# Nanobody design against a PRD domain-containing protein

The surface this nanobody covers on its target, a PRD domain-containing protein, is mostly helical, with a few loop residues and a mix of nonpolar, polar and charged side chains. All structures and outcomes here are computational predictions, not measurements.

Target sequence: MDLKETLYFRVSILEDNQVISQKVAAYTRQMIDMVLEQKPDVLQDRAEMFFTHLAMAGKRAEEGTEENPMDAAIFEAVKLEPVFEDAVKLRDEMLLYTDIQFPETERDFLSVHLCNLLSR

Starting nanobody: EVQLQESGGGLVQAGGSLRLSCAASGSIFGAILMGWYRQAPGKQREVVAVIFGGGRPIYVDSVKGRFTISRDNAKNTVYLQMNSLKPEDTAVYYCNVQIDGGEITQEWGKGTLVTVSS

Predicted starting complex, target first:
């Protein structure tokens, strides 16, 4: 099973078990397509972690709940990573494809996960 | 549920070295962040060093070049090598893991005291 098929299967498990809504599942699949087109060489375990996080963040945004904020000193250190600017650009592009309102805490976690995804 | 236990703290003279260990009692599969925090007397707990799952270590400026964080996944253990210790490094050092199991949760160790005398 290739990477896209694996990621789609994982999203389908979450959707079929009603963990995420149909709207969140569709958005997550669309983002799998977009991200893998731009970054076809991402590591599978990193991509699985990122897209699971994206789906769960979407679920939390729809429910009106959010994660505890990331420690500010950790986030300031993450901003110094070489890939941070690219991670924020990709995050912001991803957010243009949905009207789901991700709160600041979720946007910050997305950028951290994208730094992990884009790093080798 | 994961329990964390730190070890390796103690009294050391300025310029000395210590190596802290953090052993996890269960699987840390799914950990997205692992790291070390410290709390000096009268101060708030602050981050010292963290590792993303498979990412690079990240350090705060005050310890860069002196401290090294590493992990041994086979032993479910995280280490903090502390070199060129200064009196301002005196603190209780805590291990922390953040696990994404659908919700992000944090687990903390009980802490290990590091005292650096001049």
């Amino acid at each position: 099973m290739d990477l896209k098929e694996t990621l789609y299967f994982r999203v389908s498990i979450l959707e079929d078990n009603q963990v995420i809504s149909q709207k969140v599942a569709a958005y997550t699949r669309q983002m799998i397509d977009m991200v893998l087109e731009q970054k076809p060489d991402v590591l599978q375990d990193r991509a699985e972690m990122f897209f699971t996080h994206l789906a769960m963040a979407g679920k939390r945004a729809e429910e009106g709940t959010e994660e505890n904020p990331m420690d500010a000193a950790i986030f300031e250190a993450v901003k110094l990573e070489p890939v941070f600017e690219d991670a924020v650009k990709l995050r912001d592009e991803m957010l243009l494809y949905t009207d789901i309102q991700f709160p600041e805490t979720e946007r910050d976690f997305l950028s951290v996960h994208l730094c992990n995804l884009l790093s080798r | 549920e994961v329990q964390l236990q730190e070890s390796g703290g103690g009294l050391v003279q300025a310029g000395g070295s210590l190596r802290l260990s953090c052993a996890a009692s269960g699987s840390i599969f799914g950990a997205i962040l692992m790291g070390w925090y410290r709390q000096a007397p009268g101060k708030q707990r602050e981050v010292v060093a963290v590792i993303f799952g498979g990412g690079r270590p990240i350090y705060v400026d005050s310890v860069k070049g002196r401290f090294t964080i590493s992990r041994d996944n086979a032993k479910n253990t995280v280490y903090l090598q502390m070199n060129s210790l200064k009196p301002e490094d005196t603190a209780v050092y805590y291990c922390n893991v953040q696990i994404d199991g659908g919700e992000i949760t944090q687990e903390w160790g009980k802490g290990t005291l590091v005292t650096v005398s001049s």

Numbering is sequential along each chain, rather than by an antibody scheme. Every change is in the binder and is made on the baseline, meaning the best design so far. The first baseline is the starting nanobody, which has no reliably predicted position on the target.

## 1. Ala31Ile and Gly54Asp

Ala31Ile in CDR1 and Gly54Asp in CDR2 are predicted to make a looser binder than the baseline. One adds nonpolar bulk and the other a negative charge, but without a dependable pose, neither can be tied to a contact. Both are dropped.

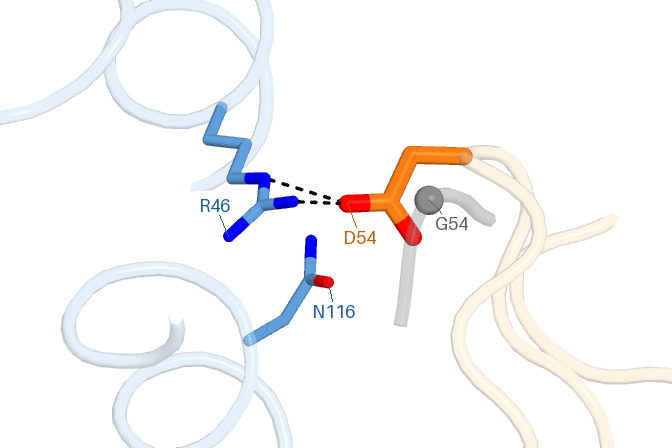
Gly54Asp with target Arg46 and Asn116, showing the old residue in gray, the new in orange and the target's in blue. Dashes in these pictures mark polar contacts in a single prediction; a bond that most other predictions lack is treated as absent in the text.

## 2. Gly54Asn and Arg56Asn

For predicted binding, Gly54Asn with Arg56Asn is a step backward. CDR2 trades a flexible glycine and a positive charge for two neutral amides. The binder's placement stays uncertain, and the baseline stands.

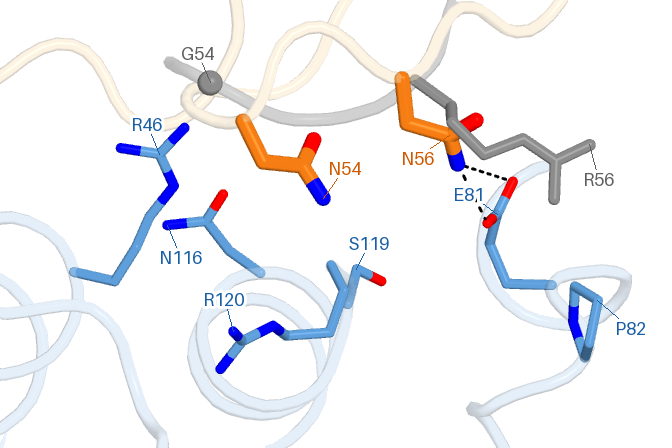
Gly54Asn and Arg56Asn, with target residues including Arg46, Glu81, Asn116 and Ser119.

## 3. Gly54Asp and Asp100Ser

The computed verdict on Gly54Asp with Asp100Ser is worse binding. In effect, a carboxylate moves from CDR3 to CDR2. There are no trustworthy contacts to show which half matters, and neither is kept.

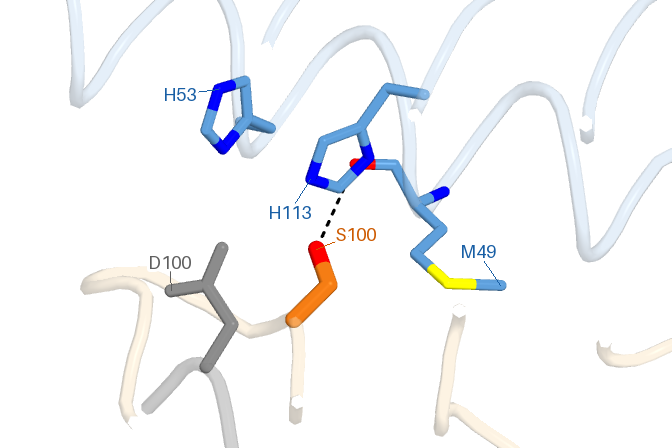
Asp100Ser with target Met49, His53 and His113.

## 4. Phe52Asp

After Phe52Asp, the nanobody is expected to bind more loosely. This CDR2 change replaces an aromatic ring with a small acid that is costly to bury, though the unresolved pose leaves the cause open. Phe52 stays.

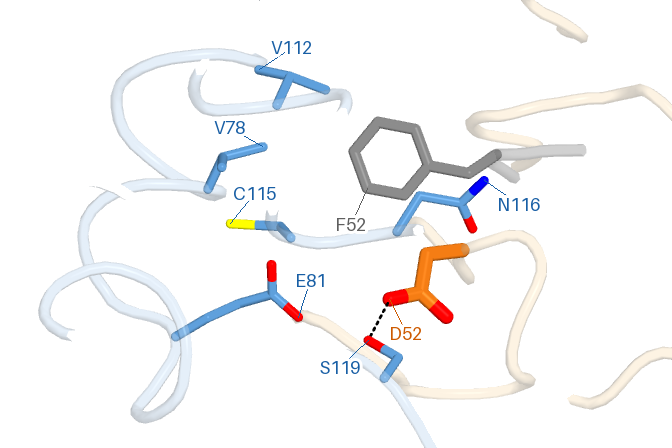
Phe52Asp with target residues including Val78, Val112 and Asn116.

## 5. Val50Trp and Gly54Tyr

Val50Trp and Gly54Tyr leave predicted binding neither tighter nor looser. Two large aromatics in CDR2 offer more surface for packing, yet the binder still finds no convincing orientation. The baseline is unchanged.

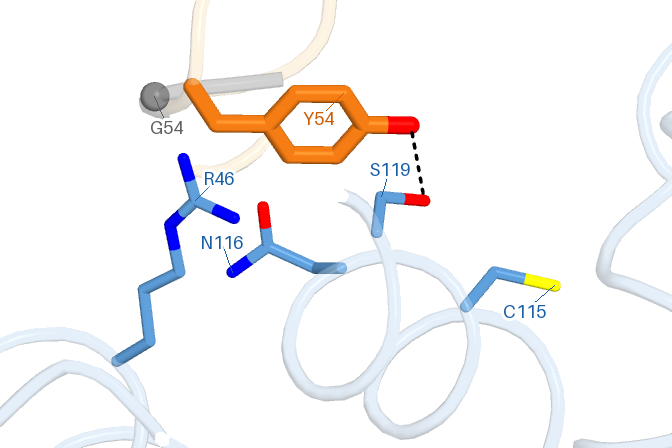
Gly54Tyr with target Arg46, Cys115, Asn116 and Ser119.

## 6. Arg56His

In modelled binding, Arg56His is neither a gain nor a loss. Contacts do become readable: His56, in CDR2, hydrogen-bonds to target Glu81 and rests against target Ser119. A clearer pose is not enough to displace the baseline, however.

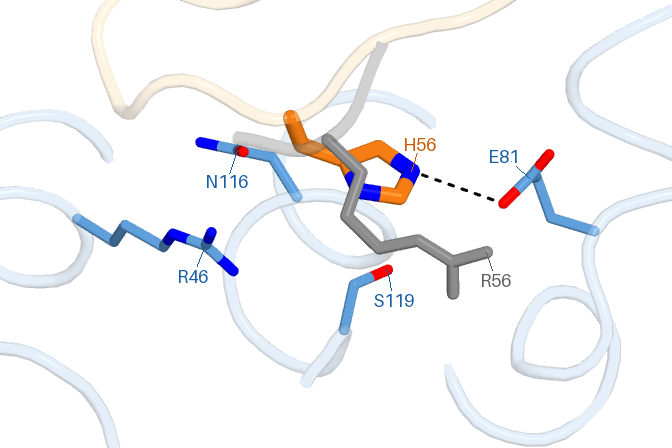
Arg56His with target Arg46, Glu81, Asn116 and Ser119, the old binder overlaid on the new pose.

## 7. Phe52Thr

The prediction for Phe52Thr is weaker binding, again without a settled pose. Two different small polar replacements have now each done worse than phenylalanine, which suggests that side-chain size matters here. The change is discarded.

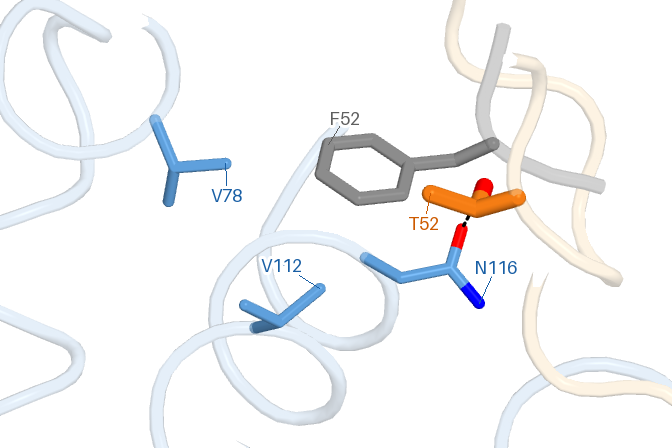
Phe52Thr with target Val78, Val112 and Asn116.

## 8. Ile32Asn and Arg56Ser

With Ile32Asn and Arg56Ser, the binder is predicted to hold more loosely. CDR1 loses a hydrophobic side chain and CDR2 a long charged one. The complex is too uncertain to explain the loss, and the starting design remains the baseline.

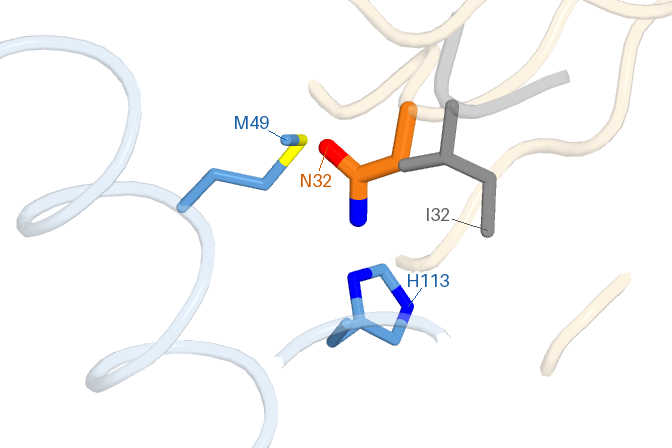
Ile32Asn with target Met49 and His113.

## 9. Ile32Tyr and Arg56His

Ile32Tyr and Arg56His are predicted to make a tighter binder. Where the baseline has no defined interface, Tyr32 now lies against target Phe109 and His113, while His56 meets target Ser119.

Since Arg56His alone is neutral, the gain probably depends on the tyrosine, whose ring suits those aromatic neighbors, although the two changes may cooperate. Both enter the new baseline.

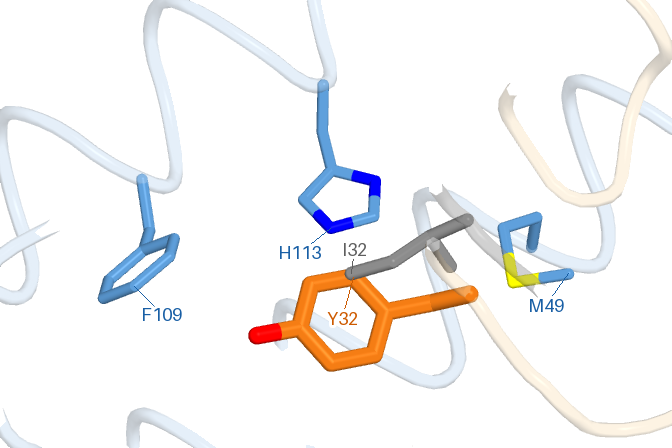
Ile32Tyr with target Met49, Phe109 and His113.

## 10. Phe52Gln and Glu103Asn

For computed binding, Phe52Gln with Glu103Asn is a draw. Phe52 packs against target Val112 and Asn116; glutamine keeps the Asn116 contact and hydrogen-bonds to the Val112 backbone, perhaps making up for the missing ring. In CDR3, residue 103 only grazes target Glu67 either way. Neither change is adopted.

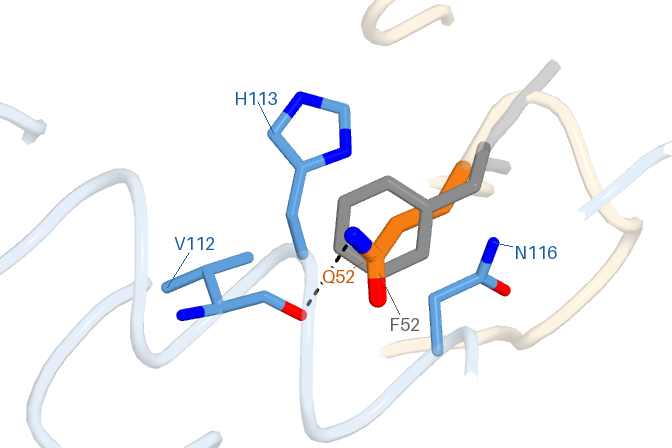
Phe52Gln with target Val112, His113 and Asn116.

## 11. Val50Asn and His56Ser

The modelled verdict on Val50Asn with His56Ser is worse binding. In the baseline, Val50 sits against target Ile74 and His56 against target Ser119, whereas the variant can no longer be placed reliably. A polar amide facing isoleucine or a shorter reach at 56 could be responsible. Both are dropped.

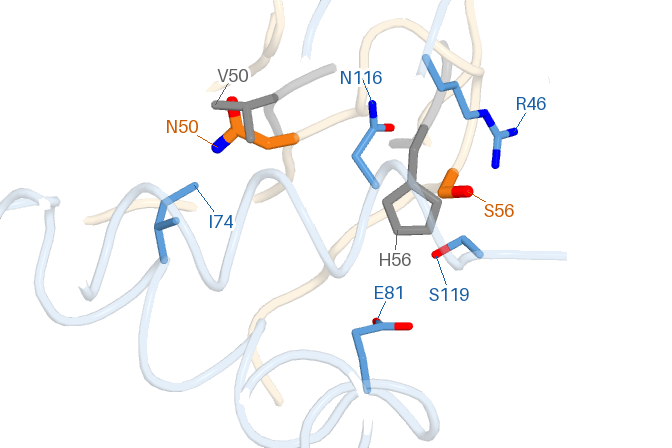
Val50Asn and His56Ser, with target residues including Ile74, Glu81 and Ser119.

## 12. Gly102Asp

After Gly102Asp, binding is expected to loosen. Gly102, in CDR3, lightly brushes target Met56, Arg60 and Glu67, and with aspartate the pose becomes uncertain. The added charge may be unwelcome near Glu67, but such faint contacts cannot establish that. Glycine stays.

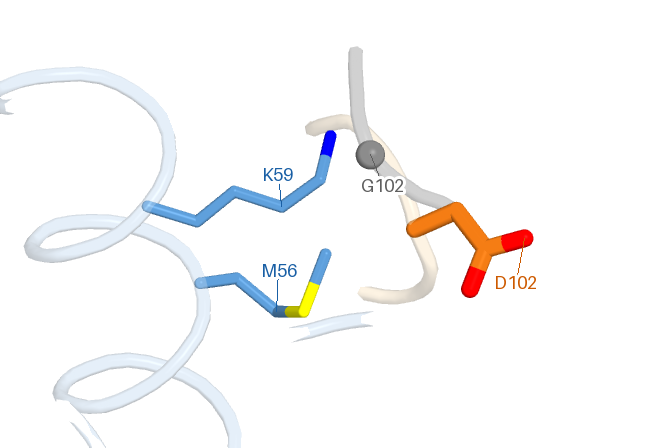
Gly102Asp with target Met56 and Lys59.

## 13. Tyr32Trp and Glu103Arg

Tyr32Trp and Glu103Arg make a tighter binder in the prediction. The larger tryptophan ring keeps target Phe109 and His113 and also reaches the nonpolar Met49 and Val112. Glu103 hardly touches the like-charged target Glu67, while Arg103 packs against it and forms a salt bridge.

Both changes make chemical sense, but neither is tested alone, so the credit goes to the pair. This variant becomes the baseline.

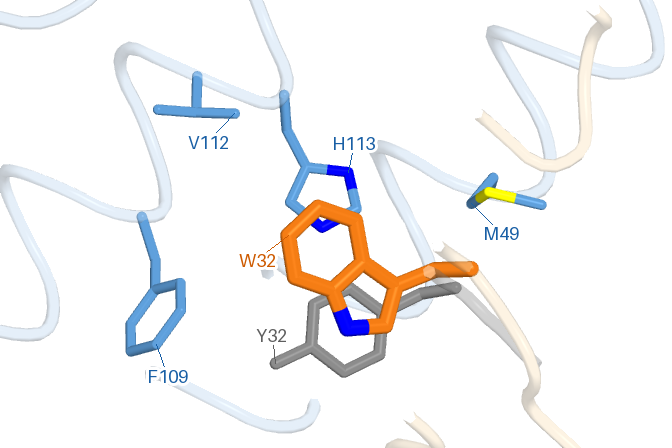
Tyr32Trp with target Met49, Phe109, Val112 and His113.

## 14. Leu33Glu and Tyr59Val

In predicted binding, Leu33Glu with Tyr59Val is a setback. Leu33, in CDR1, leans on target Ile74, and Tyr59, in CDR2, skims target Ala77; neither replacement holds a consistent contact. Binder framework residue Val47 also leaves target Ala73, although the Gly54 backbone gains a hydrogen bond to target Arg46. Lost nonpolar packing is a plausible cause, and the baseline stands.

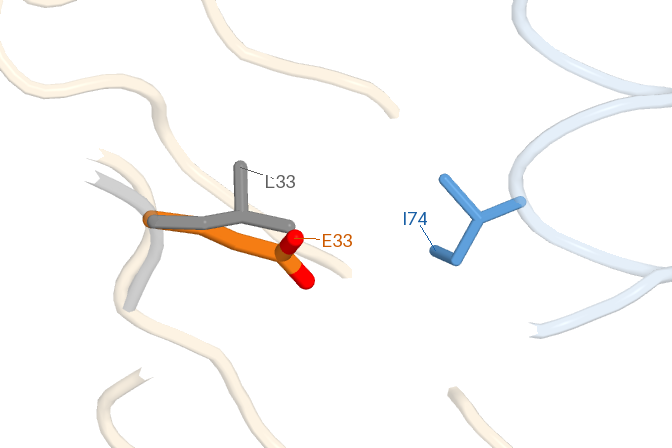
Leu33Glu with target Ile74.

## 15. Phe52Leu and Gly53Thr

The computed result for Phe52Leu with Gly53Thr, both in CDR2, is weaker binding. Leu52 retains target Asn116 but loses Val112. Gly53 only brushes target Met49, while Thr53 makes a backbone hydrogen bond to target Asn116, and the Gly54 backbone gains bonds to target Arg46 and Asn116.

In CDR3, Asp100 loses its packing with target Met56 and its salt bridge to target Arg60, and Ile104 also leaves Arg60. These losses seem to outweigh the new bonds, and neither change is kept.

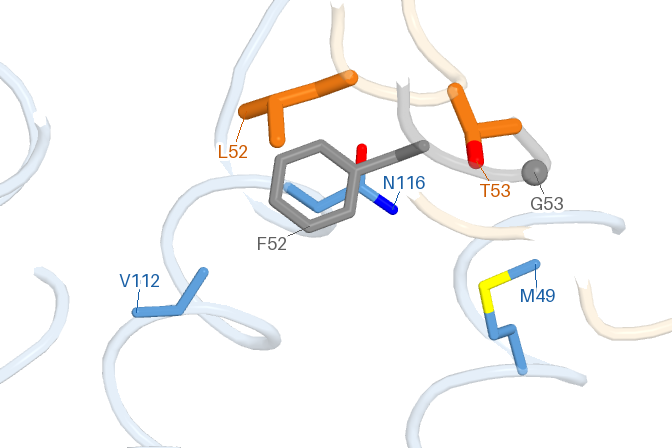
Phe52Leu and Gly53Thr with target Met49, Val112 and Asn116.

## 16. His56Arg and Gly102Val

After His56Arg and Gly102Val, the nanobody is predicted to bind as before. In this baseline His56 hydrogen-bonds to target Glu81; arginine makes that a salt bridge and still touches target Ser119. Residue 102 bonds to target Arg60 through its backbone, whether glycine or valine.

Elsewhere, Asp100 exchanges target Met56 and Arg60 for His53 and His113, Ile104 leaves target Arg60, and Gly54 gains a backbone bond to target Arg46. The trades appear to cancel, and the baseline stays.

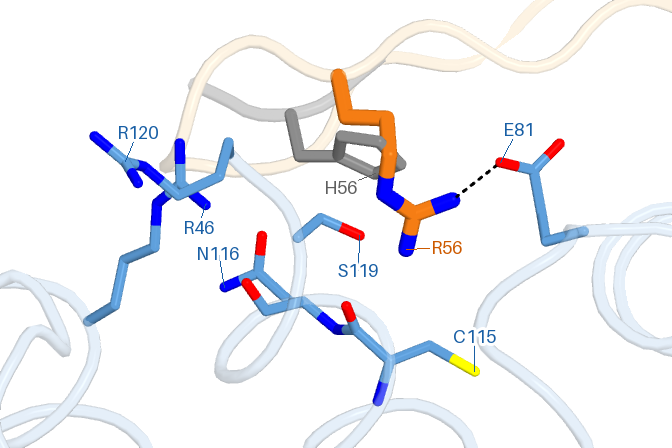
His56Arg with target residues including Glu81, Cys115 and Ser119.

## 17. Gly53Ala

Gly53Ala is predicted to make a looser binder. Locally, it merely swaps a faint touch on target Met49 for one on Asn116. Further off, Trp32 loses target Phe109, and Asp100 gives up target Met56 and Arg60 while gaining His113. Even a methyl group may alter how the loops sit, so glycine is retained.

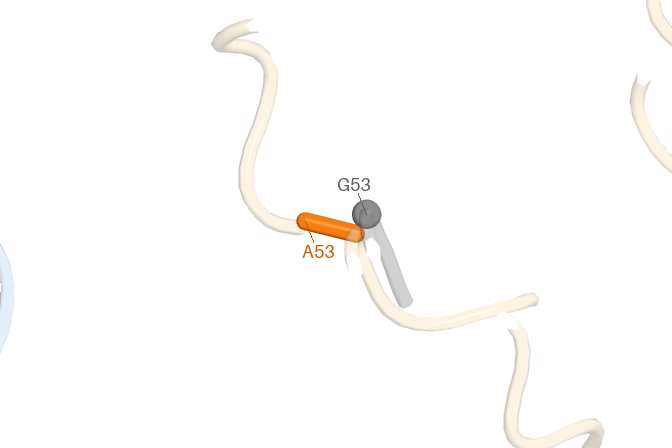
Gly53Ala, with the old binder overlaid on the new pose and no target residue near enough to draw.

## 18. His56Ile

In predicted binding, His56Ile is an improvement over the baseline. Isoleucine gives up the hydrogen bond to target Glu81 but packs against that residue, keeps target Ser119 and adds Cys115.

The pose shifts too. Phe52 leaves target Asn116 and gains Ile74 and Val78, while the Gly54 backbone bonds to target Asn116. Binder Val47 and Ile58 lose target Ala73 and Glu81, respectively. The benefit probably reflects better nonpolar packing across CDR2, and the change is kept.

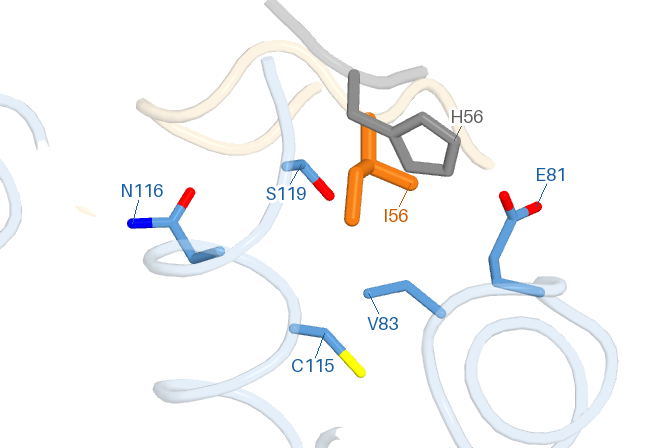
His56Ile with target residues including Glu81, Cys115 and Ser119, the old binder overlaid on the new pose.

## The final design and what the target wants

The best design is variant 18, which differs from the start by Ile32Trp, Arg56Ile and Glu103Arg. It is predicted to bind far better than the starting nanobody, with a confidently modelled interface.

Final sequence: EVQLQESGGGLVQAGGSLRLSCAASGSIFGAWLMGWYRQAPGKQREVVAVIFGGGIPIYVDSVKGRFTISRDNAKNTVYLQMNSLKPEDTAVYYCNVQIDGGRITQEWGKGTLVTVSS

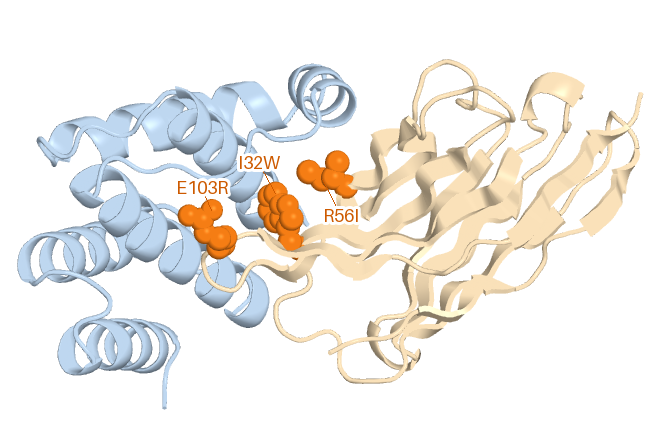
The final complex, with the target in pale blue, the binder in pale orange and side chains that differ from the start as orange spheres.

The predictions favor a large aromatic at binder position 32, where tryptophan ends up against target Met49, Val112, His113 and Asn116. They also favor a nonpolar face around CDR2. Binder Val47, Val50, Phe52 and Ile58 together cover target Ile74, Ala77, Val78 and Val112. At 56, isoleucine does better than histidine despite the nearby target Glu81.

CDR3 supplies much of the polar chemistry. Asp100 hydrogen-bonds to target His53 and His113, and the backbones of Gly102 and Ile104 bond to target Arg60 and Glu67, respectively. Arginine at 103, favored together with Trp32, pairs with target Glu67, although it also lies near the positive target Arg60.

The predictions argue against small polar residues at 52, replacing glycine at 53, and aspartate at 102. More tentatively, because those changes come in pairs, they discourage polar replacements at 33 and 50, and aspartate or asparagine at 54.